The binder covers a mostly helical patch on its target, a TfoX N-terminal domain-containing protein from the Terrabacteria group. The patch mixes charged and nonpolar side chains near the start of the chain with a leucine and a lysine from much further along.

The target's sequence: MPVKPELREQVEAAIMSRGEVTPRNMMGTTAYMVRGRMFAFWVADGLVAKLSDRARQEFLDRKLGALFQGPQGRGFGEWTRLHLEKQDDLPAVLEGAKHAYEYVRGSAEGAPRSKAKRKGRRK

The starting binder, a nanobody: QVQLQESGGGLVQAGGSLRLSCAASGRTSGIATMGWFRQAPGTEREFVAAIIWNNGKTYYADSVKGRFTISIDKAKNTVYLQMNSLKPEDTAVYYCAATVLRSSDLLKRYWGQGTQVTVSS

Residues are numbered sequentially along each chain, not by an antibody scheme. All structures and effects on binding are computed, so they are presumably reasonable guesses, but none is measured. Each mutant is built on and compared with the incumbent, the best design so far.

## I52F and L107N

The binder's I52, in CDR2, rests on target E12 and A13, and its L107, in CDR3, on target Q10 and L94. If it carried I52F and L107N, would binding get stronger?

No, it is predicted to weaken greatly, and no reliable pose emerges. Phenylalanine may crowd the helix, or polar asparagine may suit target L94 poorly, but the effects cannot be separated.

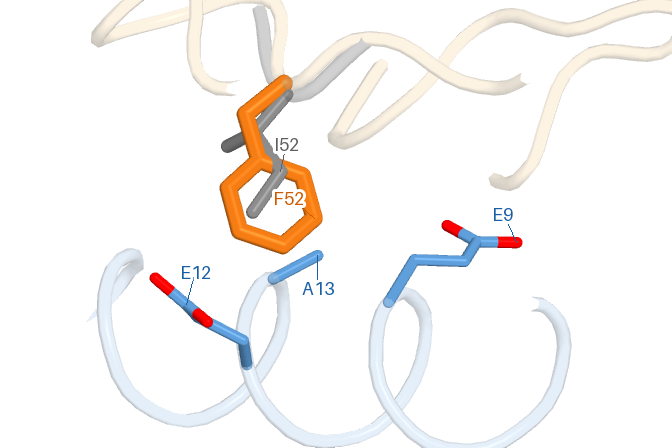
I52F overlaid on the earlier pose, with the old side chain gray, the new one orange and target E9, E12 and A13 blue. Each close-up shows one of several predicted models, with close polar atoms joined by dashes; a bond that most other predictions lack is treated as absent in the text.

## Y59W

The binder's Y59, in CDR2, lies against target P5, R8 and E9 and hydrogen-bonds to E12. Is it fair to claim that Y59W makes a better binder?

No, predicted binding is far worse. The mutant's placement is uncertain. Tryptophan is larger and lacks tyrosine's hydroxyl, so it probably cannot reproduce the same fit.

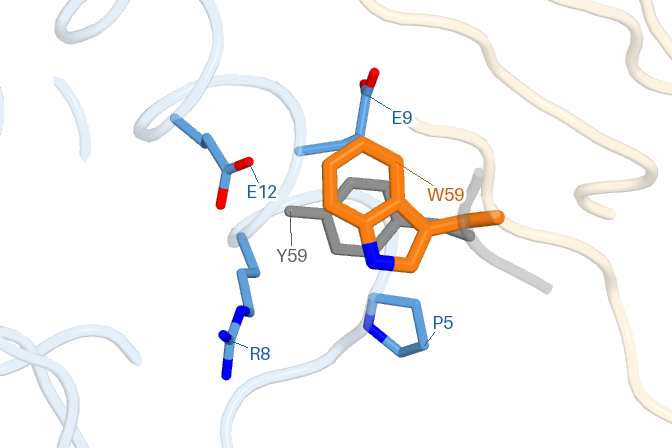
Y59W with target P5, R8, E9 and E12.

## T33V

In CDR1, the binder's T33 hydrogen-bonds to target E9 and touches A13. Would T33V be worth keeping?

No, modelled binding declines, and the new contacts cannot be trusted. Valine is about threonine's size but wholly nonpolar, which may make it a poor neighbor for the charged E9.

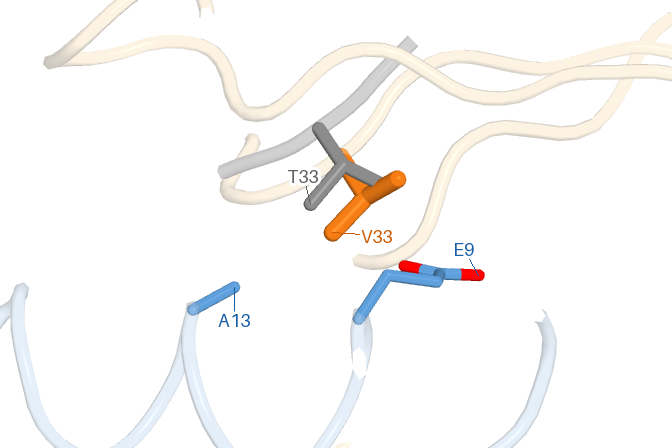
T33V with target E9 and A13.

## A50K

The binder's A50, in CDR2, sits against target E9. Does A50K help, hurt or make no difference?

It hurts predicted binding, leaving no dependable pose. Lysine could in principle pair with glutamate, but there is probably too little room for it here.

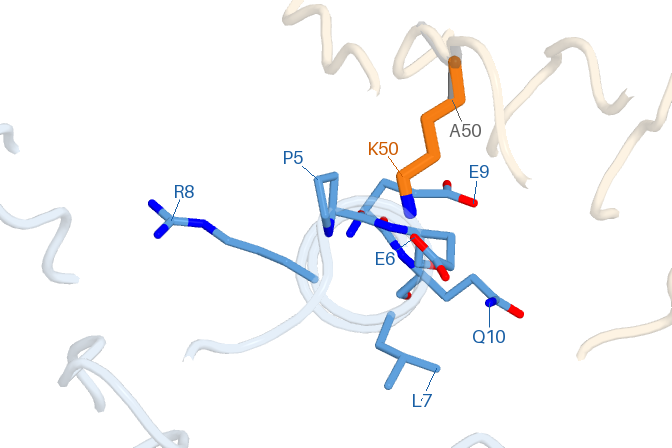
A50K overlaid on the earlier pose, with target P5 through Q10.

## N54K

The binder's N54, in CDR2, hydrogen-bonds to the backbone of target M16. Would N54K compromise the binder's hold?

Unlikely; the hold is predicted to tighten, and this mutant becomes the incumbent. Lysine bonds to the same residue's backbone, so the contacts do not explain the gain.

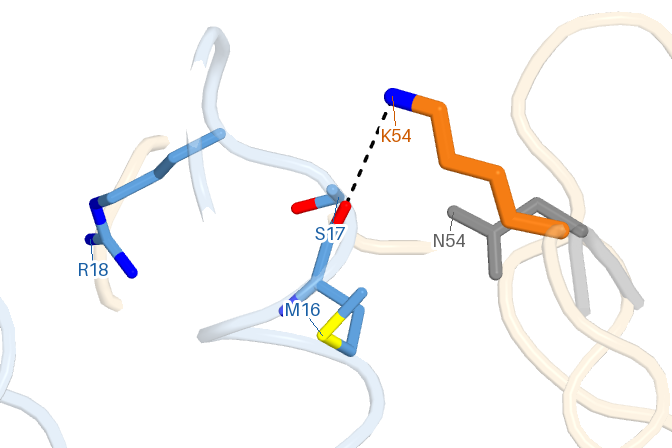
N54K with target M16, S17 and R18.

## L101F and R109N

In CDR3, the binder's L101 grazes target A14 and S17, while its R109 forms a salt bridge with target E9. Should L101F with R109N be avoided?

Yes, computed binding drops sharply, with no clear placement on the target. Neutral asparagine cannot form the salt bridge, a plausible cause, though the bulkier phenylalanine may contribute.

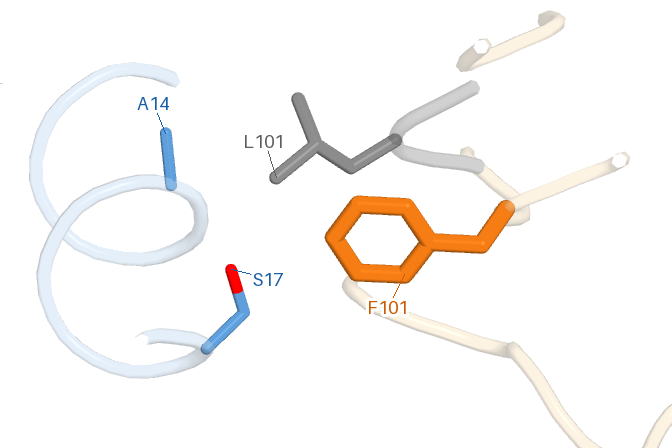
L101F overlaid on the earlier pose, with target A14 and S17.

## K57R and L101H

The binder's K57, in CDR2, forms a salt bridge with target E12 near the like-charged R8, and its L101 brushes target A14 and S17. Would K57R with L101H strengthen binding?

No, it is expected to become much weaker. The pose is unresolved. Arginine's broader charged group might sit badly beside R8, or histidine might be too polar for A14, but neither swap is tested alone.

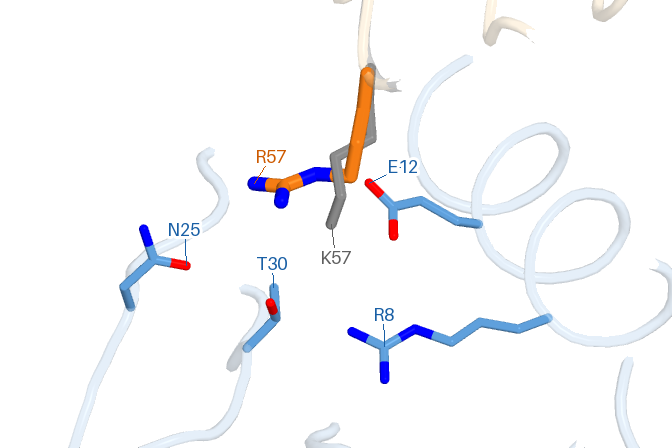
K57R overlaid on the earlier pose, with target R8, E12, N25 and T30.

## S104G

In CDR3, the binder's S104 makes a backbone hydrogen bond to target R18, and both touches and hydrogen-bonds to target K98. Can the S104G mutant be called a better binder?

No, it is predicted to be about equal, so serine stays. Glycine makes no lasting contact with the target, which suggests that serine's bonds add little net benefit.

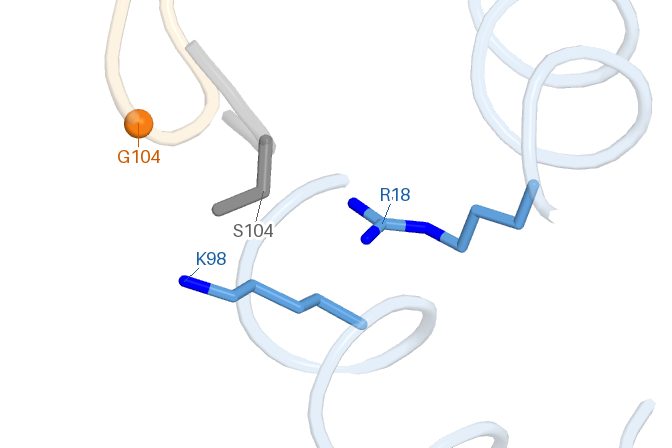
S104G with target R18 and K98.

## T33H

The incumbent's T33 still hydrogen-bonds to target E9. Would T33H be worth adopting?

No, predicted binding declines steeply, and no convincing pose is found. Histidine can form hydrogen bonds too, so the likelier trouble is the size of its ring.

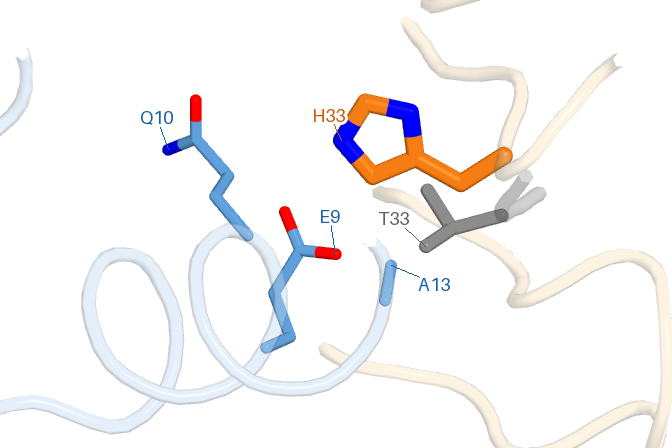
T33H with target E9, Q10 and A13.

## T33I

T33I replaces the same binder threonine, bonded to target E9, with a larger hydrocarbon side chain. Is that helpful, harmful or neutral?

It is harmful to modelled binding. Isoleucine lies against target E9, Q10 and A13, but the hydrogen bond is gone and binder A50 loses touch with E9. Added bulk may hold the neighboring binder surface off the helix.

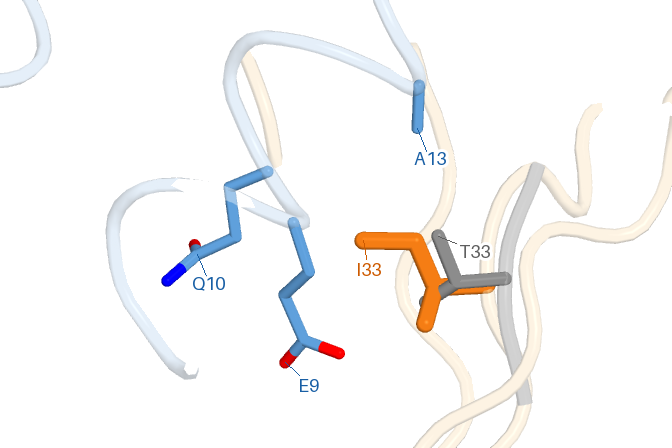
T33I with target E9, Q10 and A13.

## T33G

T33G removes the binder side chain that bonds to target E9. Would that loosen the hold?

Unlikely; the predicted hold tightens, and the swap joins N54K in the incumbent. Glycine has no stable target contact itself, but binder A32 gains contact with target A13, and binder I52 with target E9 and M16. Binder K54 loses its bond to the M16 backbone. Since valine, histidine and isoleucine all fare worse, clearing this spot probably lets its neighbors settle closer.

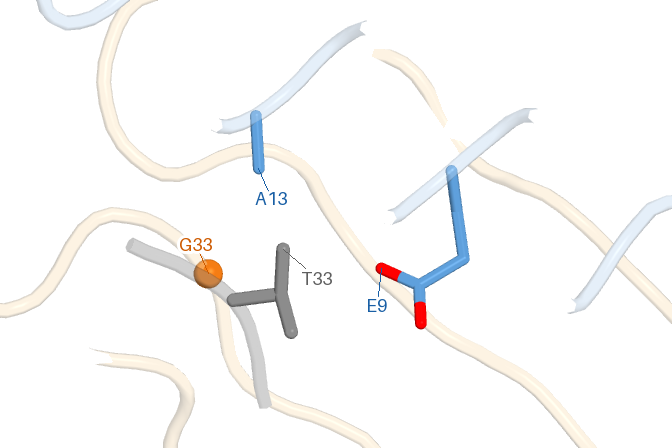
T33G with target E9 and A13.

## S103P and D105G

In CDR3, the binder's S103 has no consistent target contact, and its D105 leans on target K98. Should S103P with D105G be avoided?

No, the pair boosts predicted binding, and both swaps are carried forward. Proline only skims target K98, and glycine lightly touches target R18, L94 and K98. Such faint contacts hardly explain the gain. Rigid proline and flexible glycine may favor a better loop shape, though neither can be credited alone.

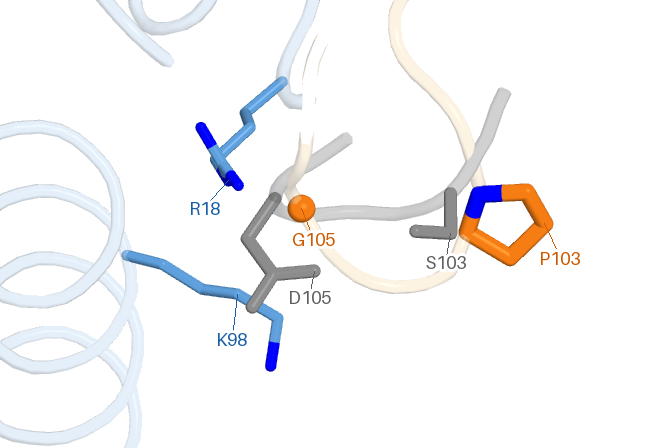
S103P and D105G with target R18 and K98.

## L107W

The binder's L107 nestles against target Q10 and L94. If the binder carried L107W, would it bind more strongly?

No, it is predicted to bind far more weakly, without a well-defined pose. Tryptophan keeps the hydrophobic character but is probably too large for the space that leucine fills.

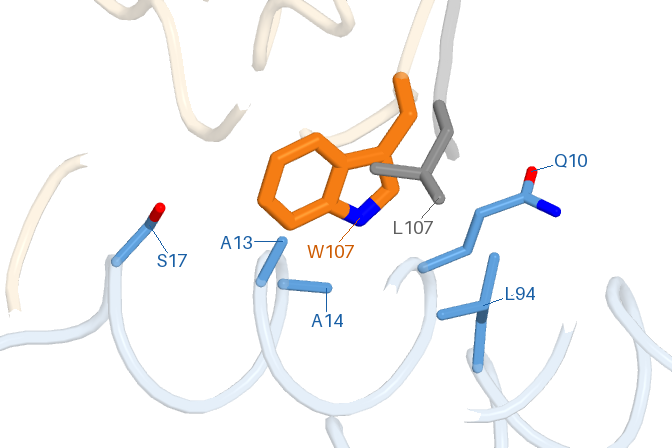
L107W overlaid on the earlier pose, with target Q10, A13, A14, S17 and L94.

## R109E

The binder's R109 makes a salt bridge with target E9 and touches Q10. Is it fair to say that R109E improves on the incumbent?

No, computed binding is far worse, and the mutant cannot be placed reliably. Reversing the charge likely turns attraction to E9 into repulsion.

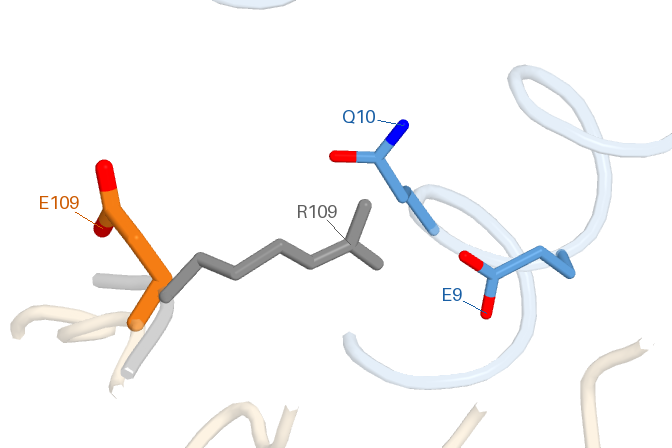
R109E overlaid on the earlier pose, with target E9 and Q10.

## Y59H and R109L

The binder's Y59 covers target P5, R8 and E9 and hydrogen-bonds to E12, while its R109 pairs with target E9 and touches Q10. Would Y59H with R109L be worth keeping?

No, expected binding falls a long way, and no trustworthy pose remains. Leucine cannot form the salt bridge, and the shorter histidine may not reach E12. Either or both could be responsible.

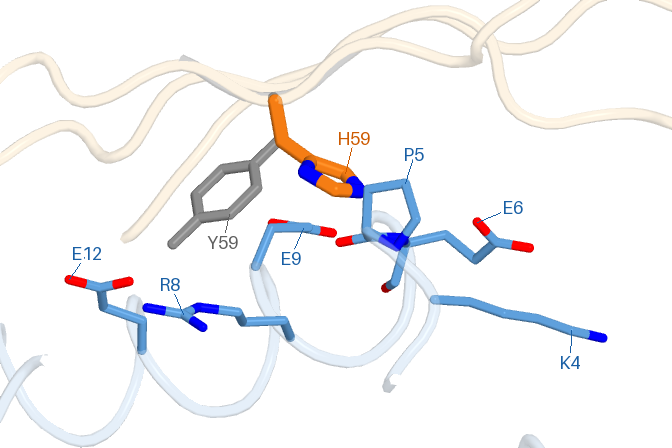
Y59H overlaid on the earlier pose, with target K4, P5, E6, R8, E9 and E12.

## The resulting design

Which design comes out on top?

The one carrying T33G, N54K, S103P and D105G. It is predicted to bind far better than the starting nanobody, and its interface is modelled with confidence.

Its sequence: QVQLQESGGGLVQAGGSLRLSCAASGRTSGIAGMGWFRQAPGTEREFVAAIIWKNGKTYYADSVKGRFTISIDKAKNTVYLQMNSLKPEDTAVYYCAATVLRPSGLLKRYWGQGTQVTVSS

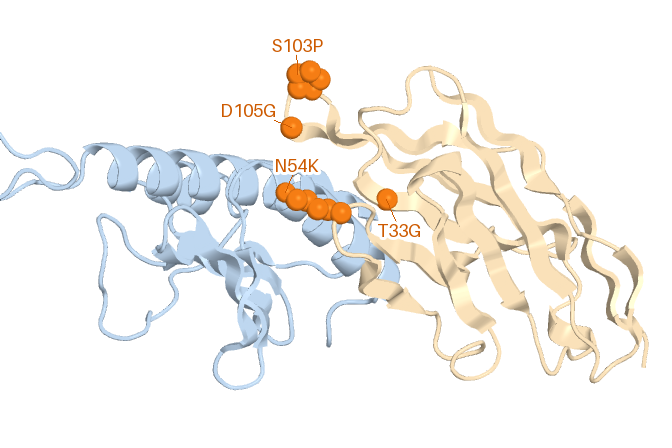
The whole final complex, with the target pale blue, the binder pale orange and side chains that differ from the start as orange spheres.

## What the target wants

What do the predictions favor in a binder?

They favor partners for the target's E9 and E12: a positive arginine at binder position 109 to pair with E9, and a tyrosine at 59 to lie along the helix and hydrogen-bond to E12. Binder K57 also pairs with E12, though its own importance is not isolated.

Around these, they favor medium-sized nonpolar side chains, most clearly binder L107 against target Q10 and L94. Binder I52 and L101 fit that pattern but are changed only in double swaps. Binder A32 on target A13, and framework F47 on target P5 and E6, are untested parts of the interface.

They also favor very small residues facing target E9, with glycine at binder position 33 and alanine at 50. Lysine is preferred at binder 54, beside target M16, as is the combination of proline at 103 and glycine at 105, while the side chain at 104 appears dispensable. The predictions argue against added bulk at binder positions 33, 50, 59 and 107, and against giving up the positive charge at 109.